# Fitting a Nanobody to Ribosomal Protein S24e

A surface that mixes positive charges, nonpolar side chains and exposed backbone poses a chemical problem: a binder must cover the nonpolar groups while compensating polar groups for the water they lose. Such a site occurs on the target here, 30S ribosomal protein S24e from Caldiarchaeum subterraneum. All structures and binding effects below, however plausible, are computed rather than measured.

Target sequence: MSIASAKMIENKLIGRREVKALVSFQKTLTRDEIRQLLAEHYKTNPSNVIIKKAVFVAGARTINVHAHIYASAEDVKKYEPEHILIRNKIIERVKK

Starting nanobody: QVQLQESGGGLVQAGGSLRLSCAVSGSISSIDLVDWYRQAPGKQRELVASLFEGGNTDYADSVKGRFTITRDNAKNTVYLQMNSLKPEDTAVYYCHAIVTLEEDEDDYYQYWGQGTQVTVSS

Modelled complex:
């Protein structure tokens, strides 16, 4: 798998990088694999990479990915809503 | 919630034919990609055929001209027609799908069937 294209904008107000990427794959691709690929590309810890959107591109083995990259795990929990944290396996849903 | 159910496997003589089915059930907006994989004993799982939402197909070189993947949109079912079967085609065949769920169109989801055995005797 590889990044076919990527754009990044830094949000300096909160110190996060906001990424839009097209990720191409040959075999089955997981959200964790996308997270690790982006972390390697942007030279950061996978735990600081939060997948916001991952949508299959029609007619190709390509995922359109929107991600946020934070400076620390503390910032991830501070700025991301709970459902995104659960989706990215940063926290687990609390059972009542 | 979303389930893939394979069927159509069995025992067949070399040169024979089988048609595998993969029925997709659940609350989905679209089936974006369907793959058939196979895994022979002692080998890694390999991609055999792919059908994209737009109708494009792709095949492994070892099955080109013998296998055909098709879809019945009314039934949300994908078929793998396997002709001119060889002993080397003996494997467990798995359906794999990438789908878009009605409840979450901002993400892709993938599911695997449990597999169906195909045995080709000489």
């Amino acid at each position: 798998m590889s990044i076919a294209s990527a754009k990044m904008i830094e949000n300096k107000l909160i110190g996060r990088r906001e990424v839009k990427a097209l990720v191409s794959f040959q075999k089955t691709l997981t959200r964790d694999e996308i997270r690790q690929l982006l972390a390697e590309h942007y030279k950061t810890n996978p735990s600081n990479v939060i997948i916001k959107k991952a949508v299959f591109v029609a007619g190709a083995r390509t995922i359109n990915v929107h991600a946020h990259i934070y400076a620390s795990a503390e910032d991830v929990k501070k700025y991301e809503p709970e459902h995104i944290l659960i989706r990215n396996k940063i926290i687990e849903r609390v059972k009542k | 919630q979303v389930q893939l159910q394979e069927s159509g496997g069995g025992l067949v003589q070399a040169g024979g034919s089988l048609r595998l089915s993969c029925a997709v059930s659940g609350s989905i907006s679209s089936i974006d990609l369907v793959d058939w994989y196979r895994q022979a004993p002692g080998k890694q799982r390999e991609l055999v055929a792919s059908l994209f939402e737009g109708g494009n197909t792709d095949y492994a070189d070892s099955v080109k001209g013998r296998f055909t993947i098709t879809r019945d949109n009314a039934k949300n079912t994908v078929y793998l027609q396997m002709n001119s079967l060889k002993p080397e085609d003996t494997a467990v065949y798995y359906c794999h799908a990438i789908v878009t769920l009605e409840e979450d169109e901002d993400d892709y989801y993938q599911y695997w069937g449990q597999g169906t055995q195909v045995t080709v005797s000489s």

Numbering is sequential along each chain. Each step modifies the reference, the best design so far, which is initially the starting nanobody.

## Step 1. Positions 98 and 104

CDR3, the third binding loop, receives leucine in place of Ile98, which rests against target Phe25 and Phe56, and glutamine in place of Asp104, which forms a salt bridge with target Arg87. With these replacements, predicted binding comes out weaker than for the reference. Leu98 loses Phe25, and Gln104 offers Arg87 only a hydrogen bond. Either loss could be responsible.

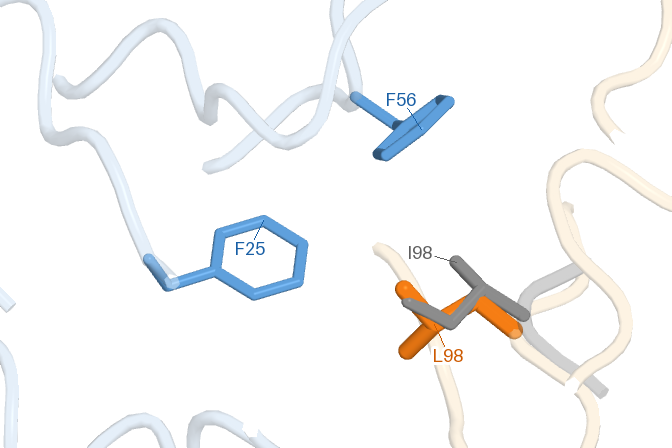
Leucine (orange) in place of Ile98 (gray), with target Phe25 and Phe56 (blue). Dashes in these pictures mark polar contacts in a single prediction; a bond that most other predictions lack is treated as absent in the text.

## Step 2. Position 108

Leucine goes in place of CDR3's Tyr108, which contacts target Ile34, Ala54 and Ile63 and hydrogen-bonds to the target backbone at Leu29 and Ala54. Against the target, this variant is predicted to perform worse than the reference. Leu108 keeps Ala54 and Ile63 but loses Leu29 and Ile34, although binder Leu33 gains target Phe25. Leucine probably lacks the necessary reach and polar tip.

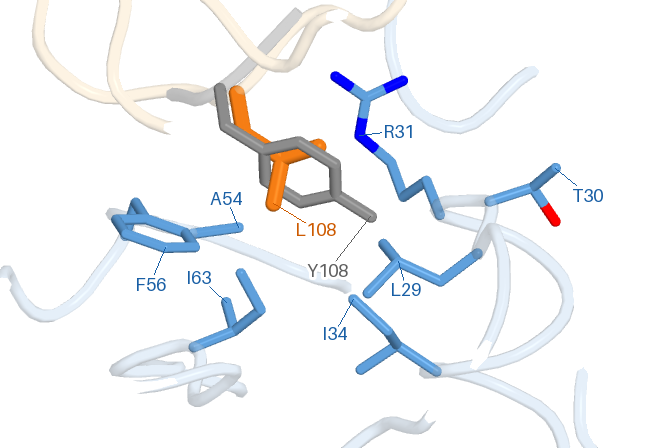
Leucine in place of Tyr108, with target Leu29, Ile34, Ala54 and Ile63.

## Step 3. Positions 98 and 104

This step puts proline in place of Ile98, beside the target phenylalanines, and arginine in place of Asp104, the partner of target Arg87. The prediction marks this as probably a far worse binder. No reliable binding geometry emerges. Proline may distort the backbone, and arginine may repel Arg87.

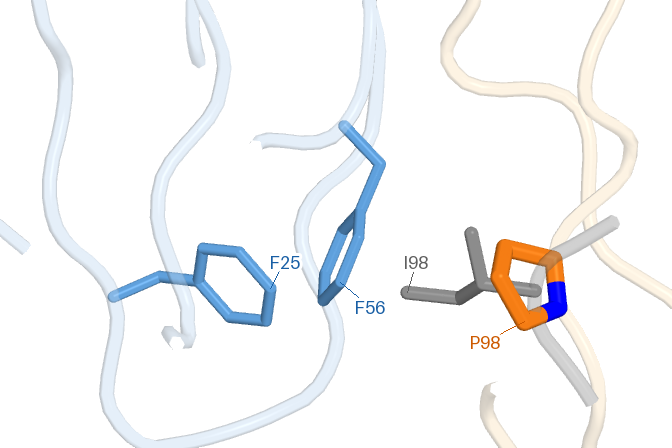
Proline in place of Ile98, laid onto the reference pose beside target Phe25 and Phe56.

## Step 4. Positions 32 and 108

Serine goes in place of CDR1's Asp32, which touches target Phe56, and alanine in place of Tyr108, which reaches from target Ala54 to Leu29. In the model, the pair seems to hurt binding greatly. The nanobody's placement becomes uncertain. Losing the large ring is a plausible cause, but serine may contribute.

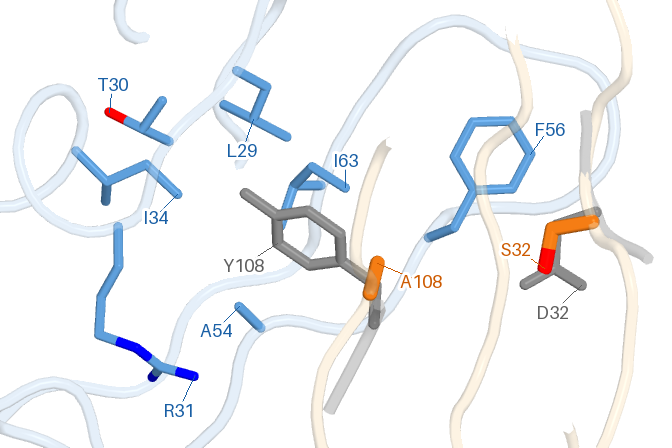
Alanine in place of Tyr108 and serine in place of Asp32, with target Leu29, Ala54 and Phe56.

## Step 5. Positions 35 and 52

CDR1 takes proline in place of Asp35, which pairs with target Arg61. CDR2 takes histidine in place of Phe52, which covers target Phe56, Gly59, Ala60 and Arg61. Carrying both, the modelled complex appears far less stable than the reference. Its contacts cannot be assigned reliably, but lost charge, backbone strain and a more polar ring could each matter.

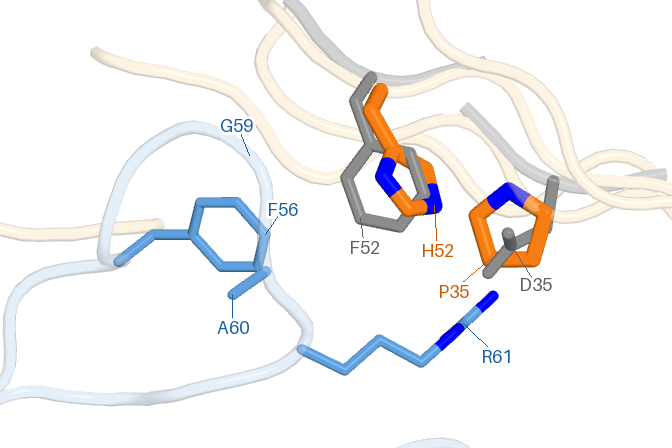
Histidine in place of Phe52 and proline in place of Asp35, laid onto the reference pose near target Phe56 and Arg61.

## Step 6. Positions 33 and 108

Valine goes in place of CDR1's Leu33, against target Phe56, and tryptophan in place of Tyr108, which bonds to target Leu29. With these replacements, computed binding comes out weaker than for the reference. Val33 retains Phe56. Trp108 adds packing against target Leu29 and Thr30 but forfeits the Leu29 hydrogen bond. Bulk may substitute poorly for that bond, though valine's effect is not isolated.

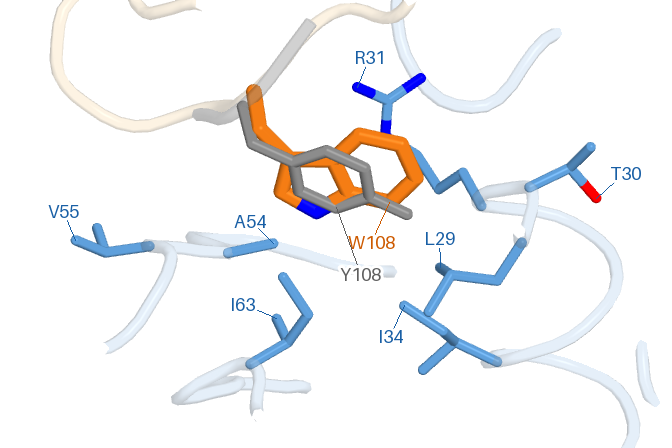
Tryptophan in place of Tyr108, with target Leu29, Thr30 and Ala54.

## Step 7. Positions 98 and 109

CDR3 receives alanine in place of Ile98, which touches target Phe25 and Phe56, and aspartate in place of Tyr109, which has no persistent target contact. This variant is predicted to perform better against the target and becomes the reference.

Ala98 touches only Phe56, and Asp109 has no steady partner. Elsewhere in the binder, Leu33 gains target Phe25, Tyr108 gains target Thr28 and Phe56, and Phe52 leaves Phe56. A small residue may let its neighbours settle, or added negative charge may suit this basic site.

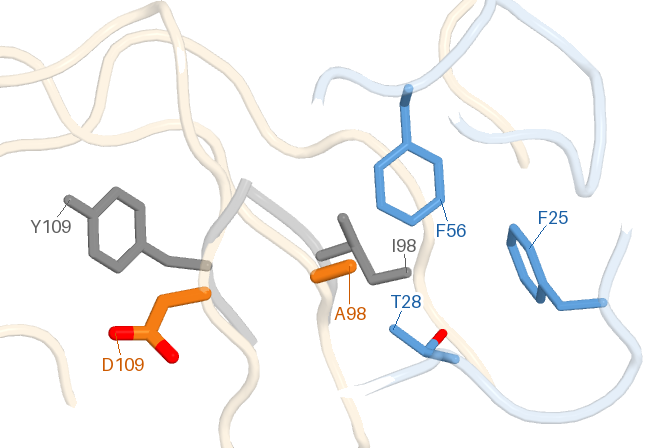
Alanine in place of Ile98 and aspartate in place of Tyr109, with target Phe25, Thr28 and Phe56.

## Step 8. Positions 52 and 104

Serine goes in place of Phe52, which covers the target loop from Gly59 to Arg61, and tyrosine in place of Asp104, which pairs with target Arg87. By prediction, this is probably a much poorer binder. The model finds no dependable arrangement, perhaps because ring packing and a charge pair are removed together.

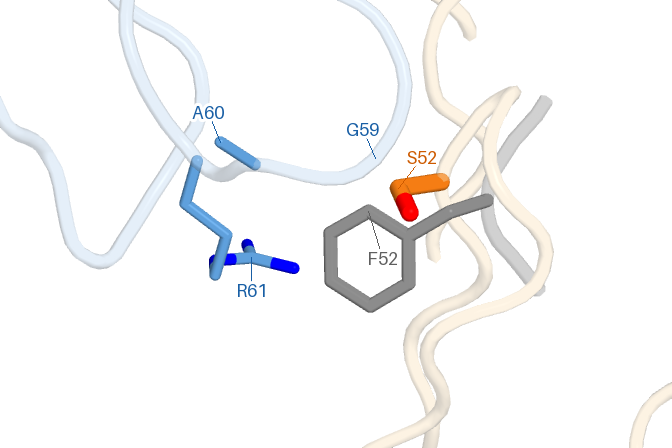
Serine in place of Phe52, with target Gly59, Ala60 and Arg61.

## Step 9. Position 35

Glutamate goes in place of Asp35, the salt-bridge partner of target Arg61. The replacement seems to help predicted binding and joins the reference. Glu35 keeps the bridge, and binder Asp106 gains contact with target Lys53. The extra methylene may let the charges meet more comfortably.

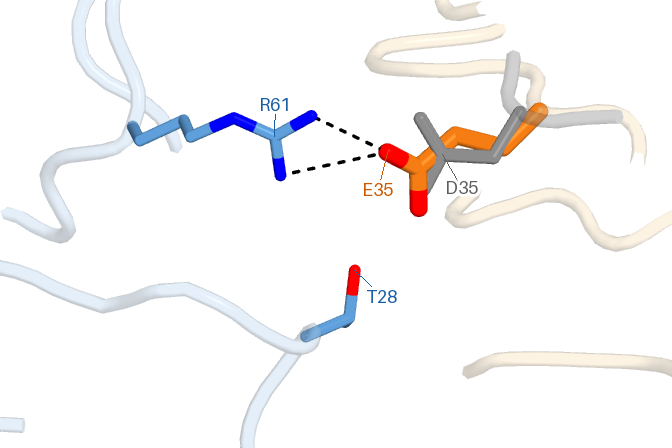
Glutamate in place of Asp35, with target Thr28 and Arg61.

## Step 10. Positions 105 and 107

CDR3 receives phenylalanine in place of Glu105, which grazes target Val55, and tyrosine in place of Asp107, which pairs with target Arg31. Carrying both, the modelled complex appears more stable, and this design becomes the reference.

Phe105 still only grazes Val55. Tyr107 lies against target Arg31, Ile51, Lys52 and Arg87 and hydrogen-bonds to the backbone of Ile51 and Lys52. These contacts may outweigh the lost salt bridge, although this step cannot separate the replacements.

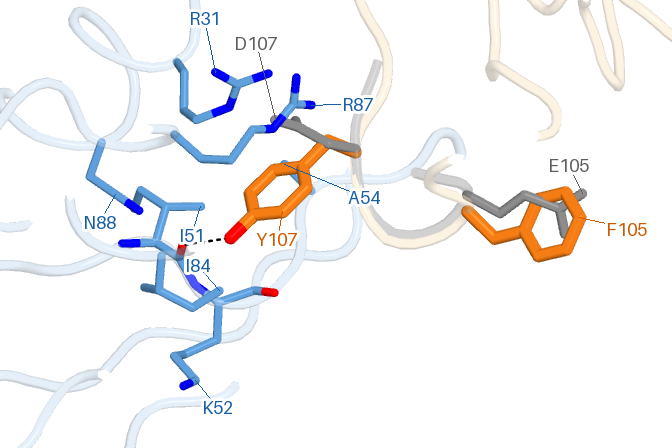
Tyrosine in place of Asp107 and phenylalanine in place of Glu105, with target Arg31, Ile51, Lys52 and Arg87.

## Step 11. Position 107

Aspartate returns in place of Tyr107, which bonds to target Ile51 and Lys52. With this replacement, predicted binding comes out far weaker than for the reference. Asp107 pairs with target Arg31 and Arg87, while binder Asp109 loses a bridge to Arg87 that it has by now acquired. Tyrosine thus matters in its own right, probably by gripping the strand while leaving Arg87 available to Asp109.

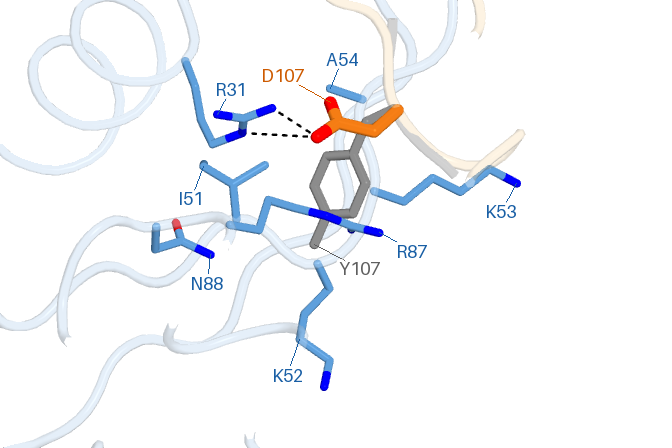
Aspartate in place of Tyr107, with target Arg31, Ile51, Lys52 and Arg87.

## Step 12. Positions 107 and 108

This step combines aspartate in place of Tyr107 with phenylalanine in place of Tyr108. Both tyrosines bond to target backbone, the first at Ile51 and Lys52, the second at Leu29 and Ala54. Against the target, the variant is expected to perform far worse than the reference. No trustworthy docking results, plausibly because both hydroxyl groups are gone.

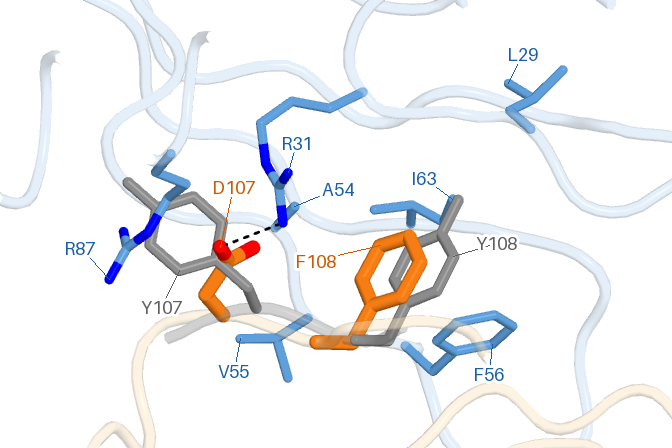
Phenylalanine in place of Tyr108 and aspartate in place of Tyr107, with target Leu29, Arg31 and Arg87.

## Step 13. Position 108

The sole replacement is phenylalanine in place of Tyr108, which bonds to target Leu29 and nestles among target Thr28, Ala54, Phe56 and Ile63. The prediction is that this is probably a far worse binder. Much of the packing survives, but the Leu29 bond vanishes. Binder Tyr107 also loses its bond to target Lys52, and binder Asp109 its bridge to target Arg87. The hydroxyl may help position the whole loop.

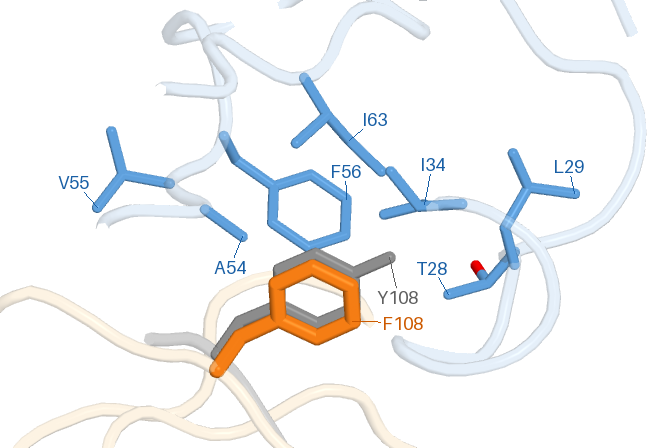
Phenylalanine in place of Tyr108, with target Thr28, Leu29, Ala54 and Phe56.

## Step 14. Position 107

Tryptophan goes in place of Tyr107, which contacts target Arg31, Ile51, Lys52 and Arg87. In the model, this seems to hurt binding. Trp107 touches target Arg31, Ile51 and Ala54 without the backbone hydrogen bonds, and binder Asp109 again loses Arg87. A larger ring apparently compensates only partly.

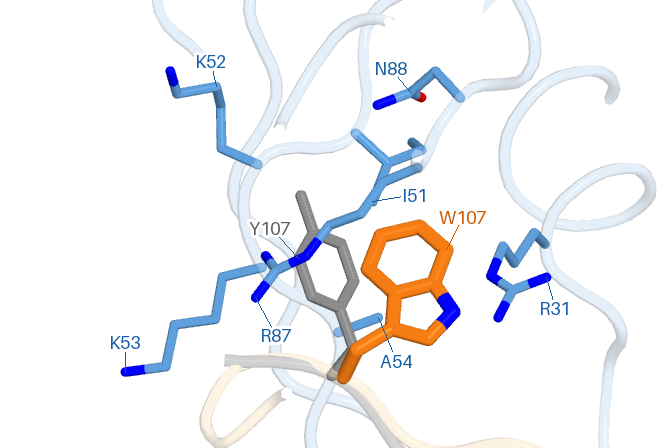
Tryptophan in place of Tyr107, with target Arg31, Ile51, Lys52 and Ala54.

## Step 15. Positions 105 and 108

Glutamate goes in place of Phe105, which brushes target Val55, and phenylalanine in place of Tyr108, which bonds to target Leu29. Carrying both, the computed complex appears less stable than the reference. Glu105 remains peripheral, and the Leu29 bond disappears. Target Arg87 loses its bridge to binder Asp109 but gains packing from binder Asp104. The penalty is milder than in step 13, a difference the contacts do not clearly explain.

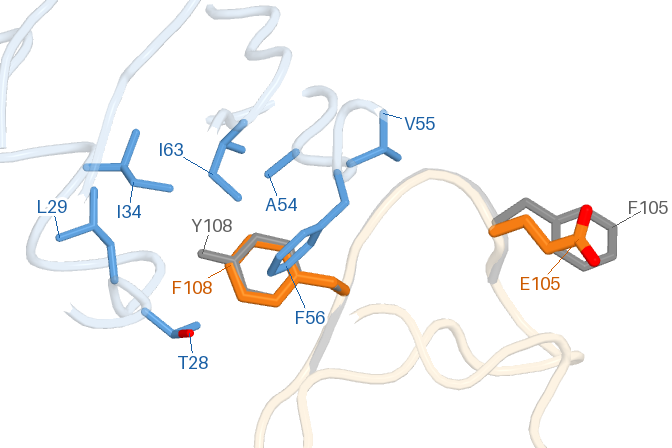
Phenylalanine in place of Tyr108 and glutamate in place of Phe105, with target Leu29, Val55 and Phe56.

## Step 16. Position 109

Glutamine goes in place of Asp109, which now forms salt bridges with target Arg31 and Arg87. With this replacement, predicted binding comes out far weaker than for the reference. Gln109 scarcely reaches Arg31, and binder Tyr107 loses its bond to target Lys52. A neutral amide probably cannot hold the arginines as a carboxylate does.

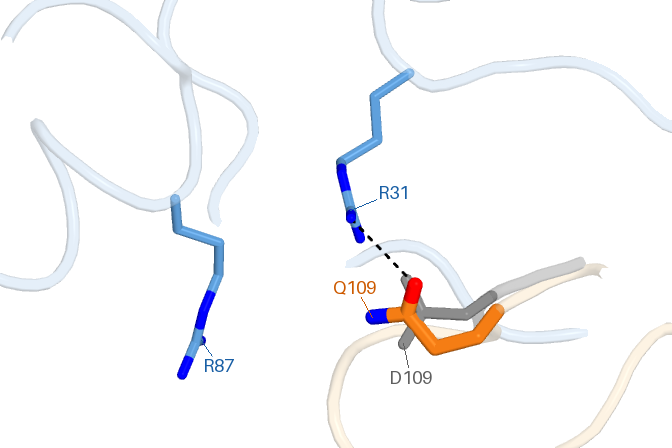
Glutamine in place of Asp109, with target Arg31 and Arg87.

## What the target asks of a binder

The best design comes from step 10 and is predicted to bind far better than the start, with a confidently modelled interface. It carries Glu35, Ala98, Phe105, Tyr107 and Asp109.

Final sequence: QVQLQESGGGLVQAGGSLRLSCAVSGSISSIDLVEWYRQAPGKQRELVASLFEGGNTDYADSVKGRFTITRDNAKNTVYLQMNSLKPEDTAVYYCHAAVTLEEDFDYYDQYWGQGTQVTVSS

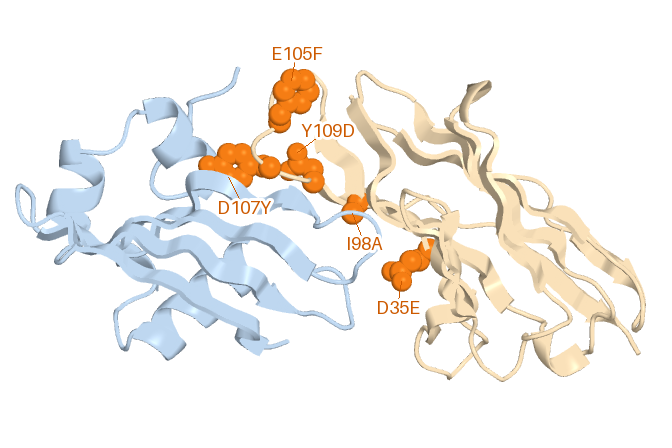
The final complex, with the target pale blue, the nanobody pale orange and side chains that differ from the start as orange spheres.

The predictions favor tyrosine at binder positions 107 and 108, where ring packing combines with hydrogen bonds to target backbone, while the main chain of binder residues 106 and 108 pairs with target Ala54. They also favor acidic side chains facing the target's arginines: Glu35 at Arg61, and Asp109 at Arg31 and Arg87.

Support for binder Asp104, aromatic Phe52 and small Ala98 is less direct, since these positions change only alongside others, and Phe105 shows no clear benefit of its own.

The predictions argue against removing either tyrosine hydroxyl, enlarging either ring or neutralizing position 109, and more tentatively against proline at 35 or 98. Charge matching alone is an incomplete guide: position 107 faces arginines, yet tyrosine is predicted to serve there far better than aspartate.